The binder covers a mostly helical face of a tetratricopeptide repeat protein from Bacteroidota. Aromatic and aliphatic side chains mix with polar ones across this surface, which also takes in short stretches of loop. The binder is a nanobody, numbered sequentially along its chain, as is the target.

Target sequence: MKPFVFFFFLVIPLATFSQETRYEKAMKEQLLALDTTSSNEGLTKIAMAFERITRADTSQWLPAYYAAYVNVMVSFNENDPVRKDAILDKAEEMLNVAKSRKPNESENCVVEAFLYLGRIQAYPMERGMEYSLRANAELDRAISLNPDNPRAYYLKGTTIYYTPEQFGGGKDNAMPYLLKAKEKFSQFSSPSAFWPSWGKEHLESILKGGQ

Starting nanobody: QVQLQESGGGLVQAGGSLRLSCAASERTDSIQAMGWFRQGPGKEREFAAAIKWISGSTYYADSVKGRFTISRDNDKNTVYLQMNSLKPDDTAVYYCAALEVPFARDYANEELYDYWGQGTQVTVSS

Co-folded model of the target and the binder:
Amino acid sequence: MKPFVFFFFLVIPLATFSQETRYEKAMKEQLLALDTTSSNEGLTKIAMAFERITRADTSQWLPAYYAAYVNVMVSFNENDPVRKDAILDKAEEMLNVAKSRKPNESENCVVEAFLYLGRIQAYPMERGMEYSLRANAELDRAISLNPDNPRAYYLKGTTIYYTPEQFGGGKDNAMPYLLKAKEKFSQFSSPSAFWPSWGKEHLESILKGGQ
Amino acid sequence: QVQLQESGGGLVQAGGSLRLSCAASERTDSIQAMGWFRQGPGKEREFAAAIKWISGSTYYADSVKGRFTISRDNDKNTVYLQMNSLKPDDTAVYYCAALEVPFARDYANEELYDYWGQGTQVTVSS
């Protein structure tokens, strides 16, 4: 009676390691850099990196979103109003790409409002009324598109908080939006990888200083 | 207008320690961060440290990281700079500054700071 020998070829899949796409690796690198970078030189390099990712992967809206967002941040660190507007023009260009790739996205409306706040800072006397109305309209649209977006309430509340009371602003008028933002931040669950998370720390600062 | 008053400067031997204080004249809800800058003999003024007023997050120049500690006392409206392991190269006039720009993030950029103290001299002898 001959012994029957079964040769089991154990196929160990080489895919036991998670394989990152080039897109995922690039996004993780830049988002980590963004978390630790405060200088305008560093932020400008990050914005340029997000712009390169935007061109390399035409199916992704988030790199264009972050290129716009980071350029708005760079504008707030810039004192020269002409240079500030040039930076904001780049932010607007990248935001238009994000909006084209992801239409009716609440987060893009928030960055558009943030961009308008940068425009006001460049020329506050000339732009304050018109651009405040535009920013508020975009934030109302952001809330209409996604009532759970914490950044929409945060930026709406922040805008009202720094608006004089005679124009419908001030702490008391801002507080409903600031408290709503706190609630929405506590409940927020990212719908996909690399989703925006900014605004929470600043909100906490306003609420603590305002109490 | 916020007025800033530094104190605690003086002469100290190399390897020693010194604690600077900066008192703000009144509380202001608009202050986002406070910082310390320094200007050594024949040098440009440079960033040393900053602290976000409400959150307490801290930022340091590489030249002082690990040796200097910035802190705040909200009740006294005061920021501190604890300087340890002092070197002759730390000899400078130290300036306290306050930043009001609500979305600014470049705390090393002295041009963003709205209010400045008159400075306090720190001299580190070899």

Every structure and outcome here is computed, and none has been tested by experiment. Each variant is built on the running best and compared with it. Swaps are always in the binder, and the residues they touch belong to the target.

## Variant 1

Isoleucine 54 to asparagine comes with glutamate 111 to leucine. In CDR2, Ile54 rests against Ser205 and Lys208; in CDR3, Glu111's backbone hydrogen-bonds to Asn79. Can this variant out-bind the starting design?

Prediction: No, it ties, and is set aside. Asn54 keeps only Ser205, and Leu111 trades the hydrogen bond for packing against Asn79. Neither original side chain seems essential.

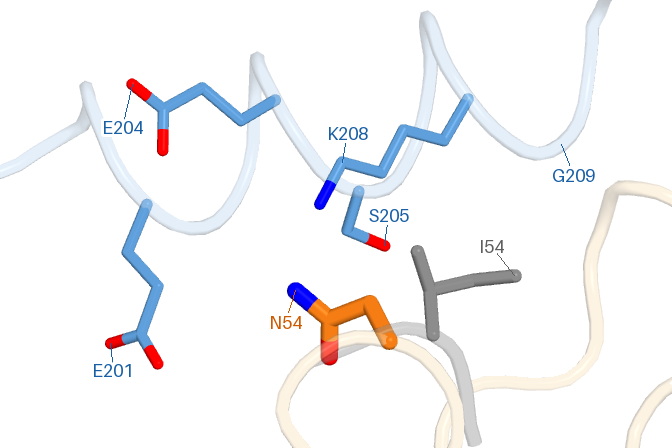
Isoleucine 54 to asparagine, with the old side chain gray, the new one orange, and target residues including Ser205 and Lys208 blue. Only one of the repeated predictions is pictured each time, with dashes for its possible hydrogen bonds; the description keeps to bonds found in a majority of the models.

## Variant 2

Proline 102 to leucine changes a CDR3 residue lying against Tyr162. Would you keep it or drop it?

Prediction: Either way; binding doesn't shift, so proline stays. Leucine meets the same ring, suggesting that one nonpolar contact simply replaces another.

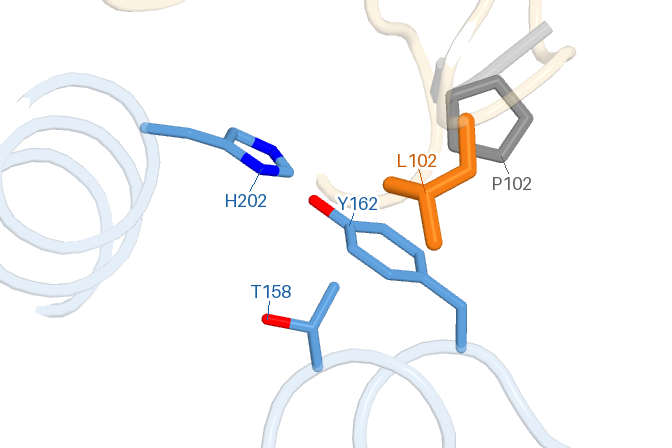
Proline 102 to leucine, near target Thr158, Tyr162 and His202.

## Variant 3

Asparagine 109 to methionine alters a CDR3 residue that only grazes Asn77. Is this predicted to be the better binder?

Prediction: No, far worse, with no reliable placement on the target. So faint a contact doesn't explain the loss; the asparagine may help shape the loop.

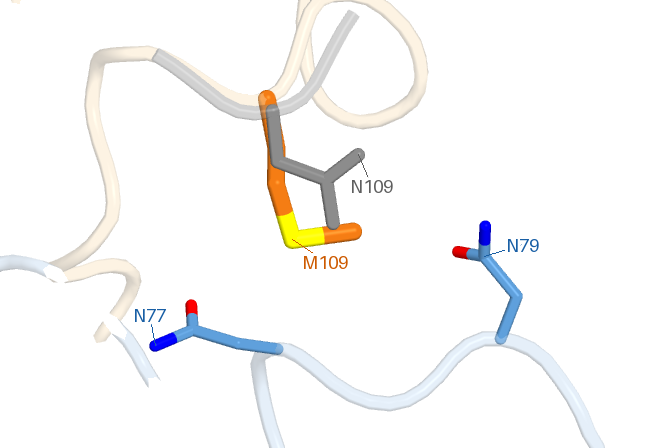
Asparagine 109 to methionine, near target Asn77 and Asn79.

## Variant 4

Isoleucine 54 to arginine, beside Ser205 and Lys208, joins aspartate 106 to asparagine. Asp106, in CDR3, lies against Ser39 and Asn77 and hydrogen-bonds with Ser38, Asn40 and Asn77. Can the pair out-bind the running best?

Prediction: No, it falls far short, and its position is uncertain. Arginine may repel Lys208, or neutral asparagine may hold Asn40's backbone less well.

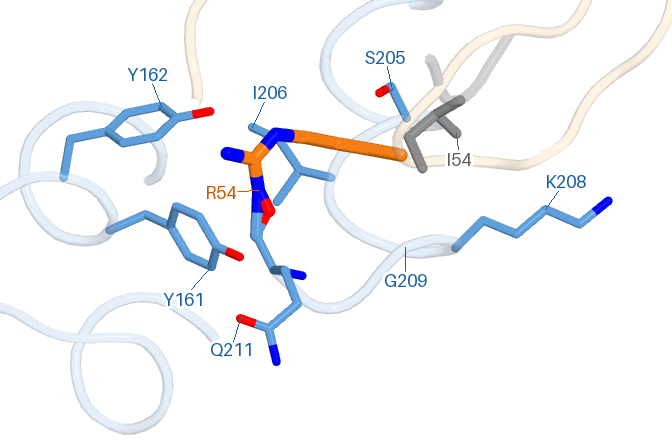
Isoleucine 54 to arginine, near target Ser205, Ile206 and Lys208.

## Variant 5

Arginine 105 to glycine removes a CDR3 side chain that hydrogen-bonds to the backbones of Leu34 and Thr37 and touches Leu34, Ser38 and Met73. The residue's own backbone bonds to Asn77. Keep or drop?

Prediction: Drop it; binding suffers badly, and no dependable complex emerges. Arginine probably anchors the loop, its long stem packing while its tip donates hydrogen bonds.

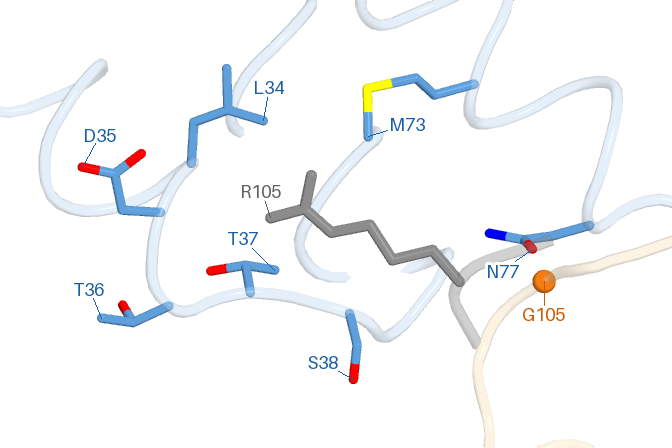
Arginine 105 to glycine, overlaid on the earlier design's pose, near target Leu34, Thr37 and Met73.

## Variant 6

Valine 101 to leucine accompanies arginine 105 to tyrosine. Val101, in CDR3, brushes Phe76 and Gln121, while Arg105 reaches the backbones of Leu34 and Thr37. Is this the better predicted binder?

Prediction: No, much worse, with no convincing fit. A rigid ring is unlikely to reproduce arginine's bonds, though leucine may contribute to the loss.

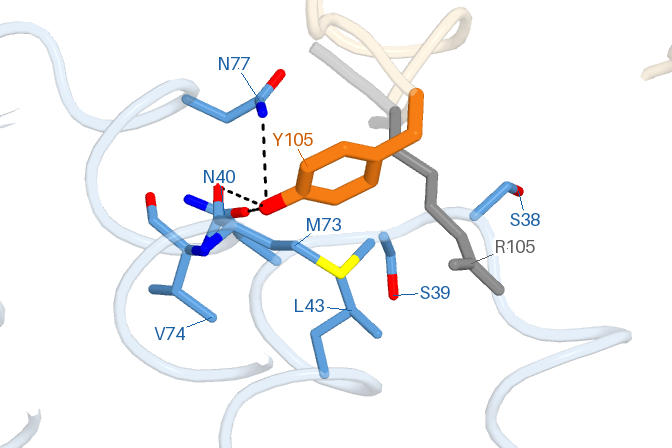
Arginine 105 to tyrosine, near target Ser38, Leu43 and Met73.

## Variant 7

Lysine 52 to glutamine is paired with arginine 105 to valine. Lys52, in CDR2, forms a salt bridge with Glu201, and Arg105 bonds to Leu34 and Thr37. Can this out-bind the running best?

Prediction: No, it falls well short and cannot be placed reliably. Glutamine lacks lysine's charge and valine lacks arginine's reach; either could matter.

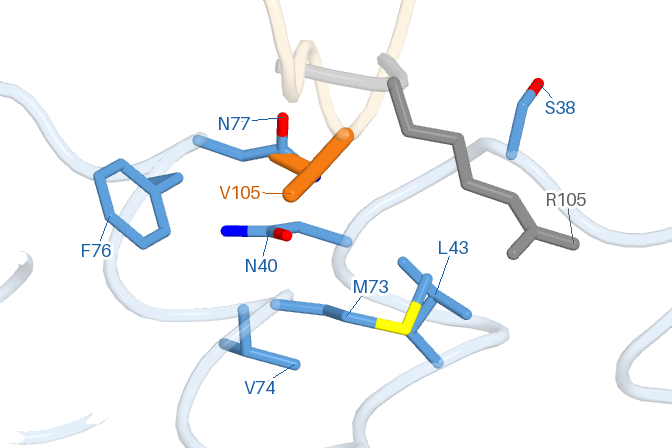
Arginine 105 to valine, overlaid on the earlier design's pose, near target Ser38, Met73 and Asn77.

## Variant 8

Proline 102 to isoleucine comes with glutamate 111 to glycine. Pro102 touches Tyr162, and Glu111 bonds to Asn79 through its backbone. Would you keep them?

Prediction: Keep them; binding improves, making this the running best. Both contacts persist, and the binder's Asn109 gains a hydrogen bond to Asn77's backbone. The loop may settle more favorably, but neither swap can be credited alone.

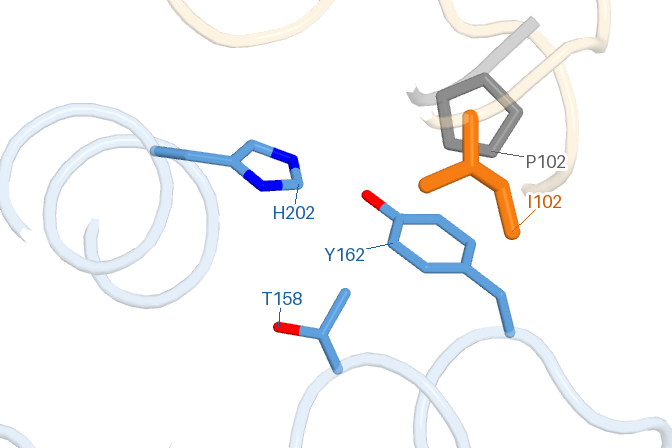
Proline 102 to isoleucine, near target Thr158, Tyr162 and His202.

## Variant 9

Aspartate 29 to methionine joins glycine 111 to tyrosine. Asp29, in CDR1, skims Tyr162, and Gly111's backbone bonds to Asn79. Is this predicted to bind better?

Prediction: No, far worse. Met29 only brushes Tyr161, Tyr162, Gly209 and Gly210, and Tyr111 loses the hydrogen bond. The binder's Arg105 gains packing on Leu34, but its Phe103 leaves Thr158. The added bulk may displace CDR3.

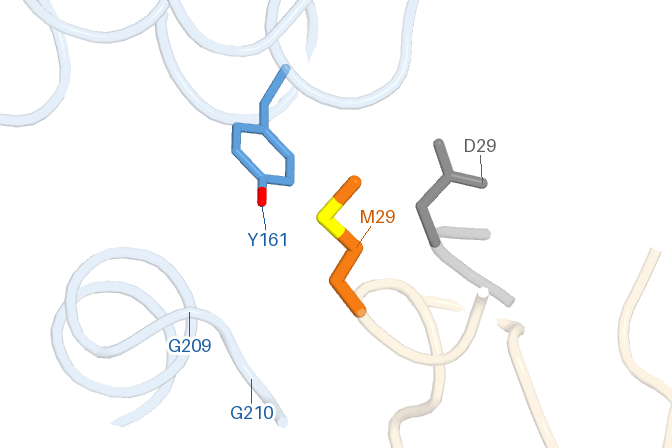
Aspartate 29 to methionine, near target Tyr161, Gly209 and Gly210.

## Variant 10

Glutamine 32 to arginine accompanies arginine 105 to leucine. Gln32, in CDR1, leans on Tyr162, while Arg105 bonds to Leu34 and Thr37. Can this out-bind the running best?

Prediction: No, it trails by a long way, with no trustworthy pose. Leucine's side chain cannot donate hydrogen bonds, a plausible cause, though Arg32 may also hurt.

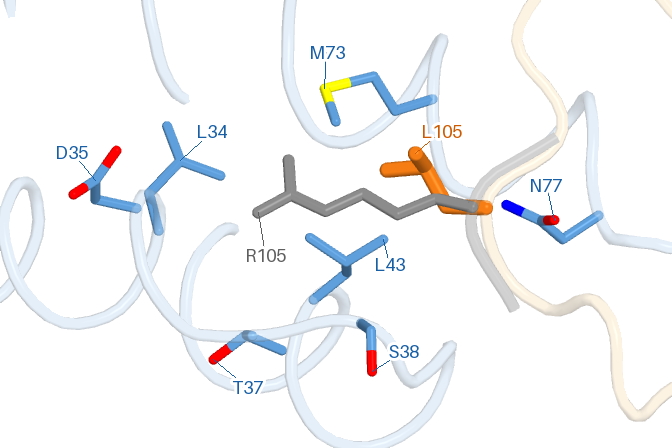
Arginine 105 to leucine, near target Leu34, Thr37 and Met73.

## Variant 11

Leucine 112 to glutamine changes a CDR3 residue nestled against Asn77. Keep or drop?

Prediction: Drop it; binding suffers greatly, and the placement becomes unreliable. Although its partner is polar, leucine may provide nonpolar support that holds the loop in shape.

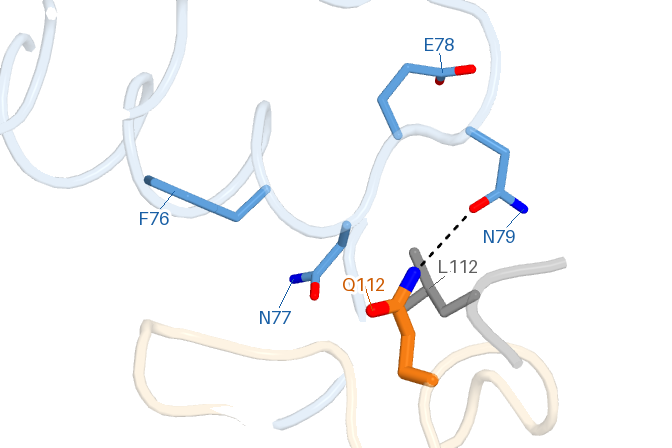
Leucine 112 to glutamine, near target Phe76, Asn77 and Asn79.

## Variant 12

Aspartate 29 to glutamate comes with valine 101 to glutamine. Asp29 lightly touches Tyr162, as Val101 does Phe76 and Gln121. Is this the better predicted binder?

Prediction: No, worse. Gln101 packs against both neighbors and hydrogen-bonds to Gln121, but Glu29 has no lasting contact and the binder's Phe103 loses Thr158. The new bond may not repay disturbed packing nearby.

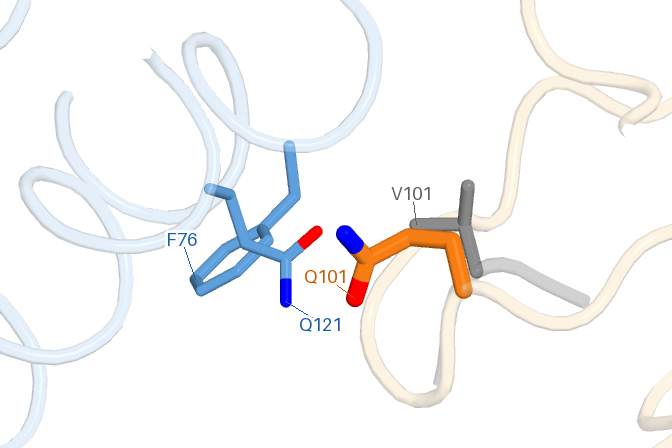
Valine 101 to glutamine, near target Phe76 and Gln121.

## Variant 13

Arginine 105 to tyrosine is now paired with aspartate 106 to serine. The original residues bond to the backbones of Leu34, Thr37 and Asn40, and both to Asn77. Can this out-bind the running best?

Prediction: No, it falls far short, without a credible complex. Hydroxyl groups seem poor substitutes for this charged pair.

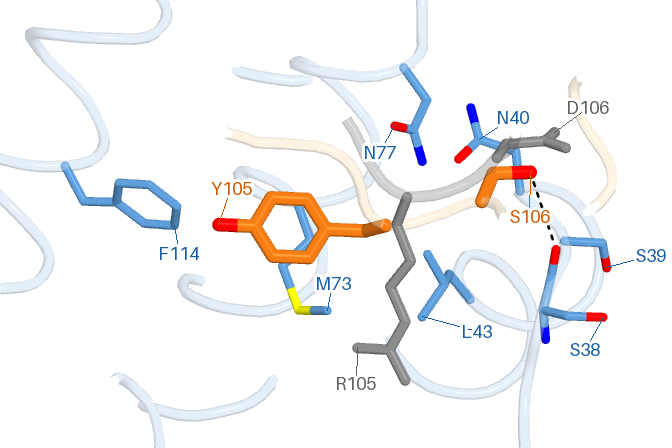
Arginine 105 to tyrosine and aspartate 106 to serine, near target Ser38, Asn40 and Asn77.

## Variant 14

Isoleucine 54 to leucine reshapes a side chain that now rests on Gly209. Would you keep it?

Prediction: Keep it; binding improves, and this becomes the running best. Leu54 spans Ser205, Ile206 and Gly209, although the binder's Gly111 loses its bond to Asn79. Branching farther from the backbone probably fits this helix better.

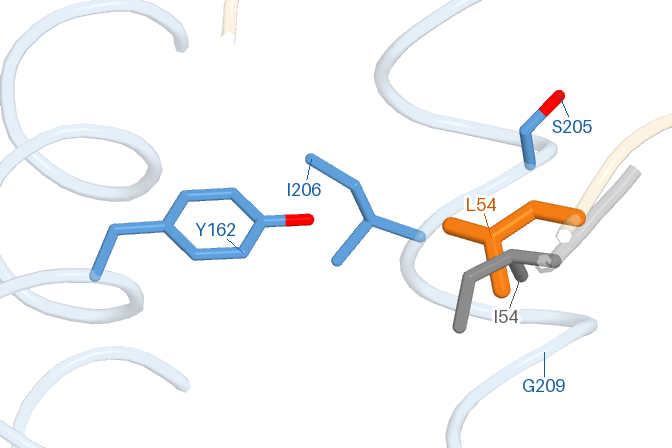
Isoleucine 54 to leucine, near target Ser205, Ile206 and Gly209.

## Variant 15

Arginine 105 to glutamate joins aspartate 106 to leucine. Arg105 bonds to the backbones of Leu34 and Thr37, and Asp106 to that of Asn40. Is this predicted to bind better?

Prediction: No, far worse, with no settled pose. Glutamate cannot donate bonds to backbone carbonyls, and leucine's side chain cannot accept any, so both grips are probably lost.

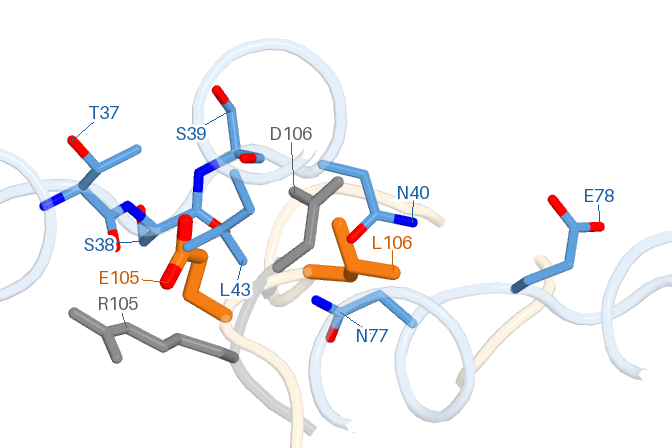
Arginine 105 to glutamate and aspartate 106 to leucine, overlaid on the earlier design's pose, near target Thr37, Asn40 and Asn77.

## Variant 16

Valine 101 to isoleucine comes with aspartate 114 to serine. Val101 grazes Phe76 and Gln121, while Asp114, in CDR3, has no consistent target contact. Can this out-bind the running best?

Prediction: Yes, it can, and both swaps carry forward. Ile101 packs against Phe76, and Ser114 remains off the interface. Isoleucine's extra carbon may close a gap, though serine could help indirectly.

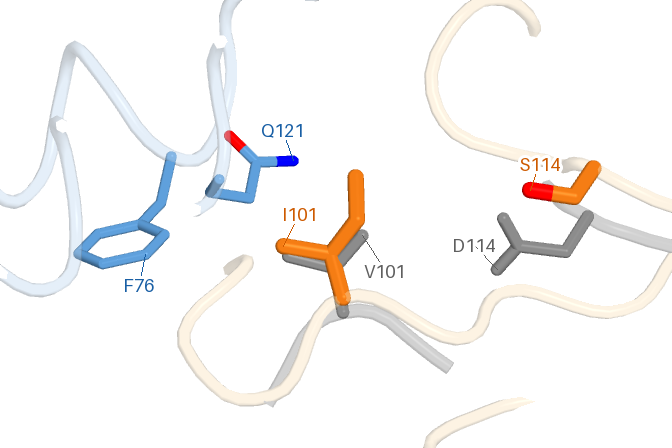
Valine 101 to isoleucine and aspartate 114 to serine, with target Phe76 and Gln121.

## Variant 17

Isoleucine 101 to valine accompanies alanine 104 to glycine. Ile101 sits against Phe76, and Ala104, also in CDR3, brushes Phe76 and Asn77. Keep or drop?

Prediction: Drop it; binding suffers, even though the binder's Gln32 gains a hydrogen bond to Tyr162. Val101 merely grazes Phe76 and Gln121, and Gly104 keeps its faint contacts. Thinner packing or a floppier loop could be responsible.

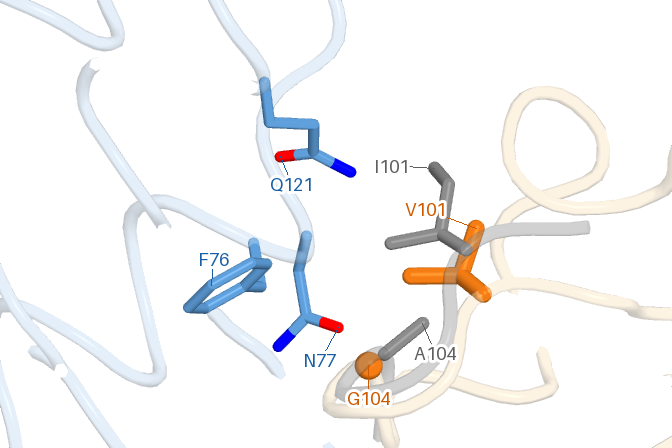
Isoleucine 101 to valine and alanine 104 to glycine, near target Phe76, Asn77 and Gln121.

## What this target wants

The best design is variant 16, carrying Leu54, Ile101, Ile102, Gly111 and Ser114. It is predicted to bind far better than the start, with a confidently modelled interface.

Final nanobody: QVQLQESGGGLVQAGGSLRLSCAASERTDSIQAMGWFRQGPGKEREFAAAIKWLSGSTYYADSVKGRFTISRDNDKNTVYLQMNSLKPDDTAVYYCAALEIIFARDYANEGLYSYWGQGTQVTVSS

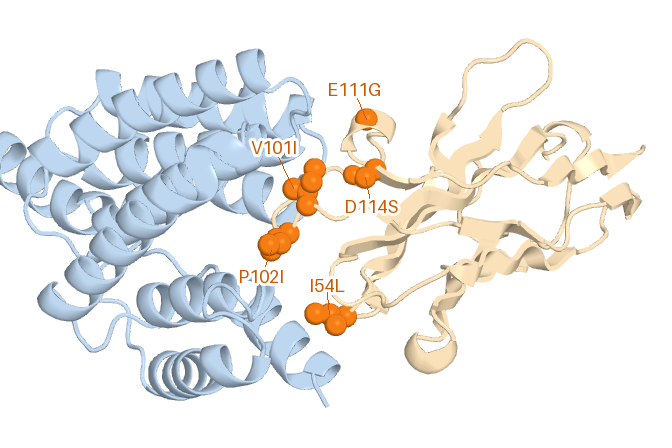
The final complex, with the target pale blue, the binder pale orange, and side chains that differ from the start as orange spheres.

The predictions favor a binder held mainly through CDR3. Its Arg105 supplies a long hydrogen-bond donor for the target's backbone at Leu34 and Thr37, and every variant replacing it fares far worse. Beside it, Asp106 grips the target's Asn40 backbone, though it is never swapped alone. The binder's Phe103, never varied, sets an aromatic ring among the target's Phe76, Phe114, Leu117, Leu155 and Thr158.

Around these, the predictions favor close nonpolar packing: the binder's Leu54 along the target helix at Ile206, Ile101 against Phe76, and Ile102, alongside Gln32, against Tyr162. The isoleucines, like Gly111 and Ser114, earn their places only in paired swaps.

The models argue against replacing the binder's Asn109 with methionine or Leu112 with glutamine, both beside the target's Asn77, and against adding bulk at binder positions 29 and 111 together. An extra hydrogen bond does not by itself ensure better predicted binding.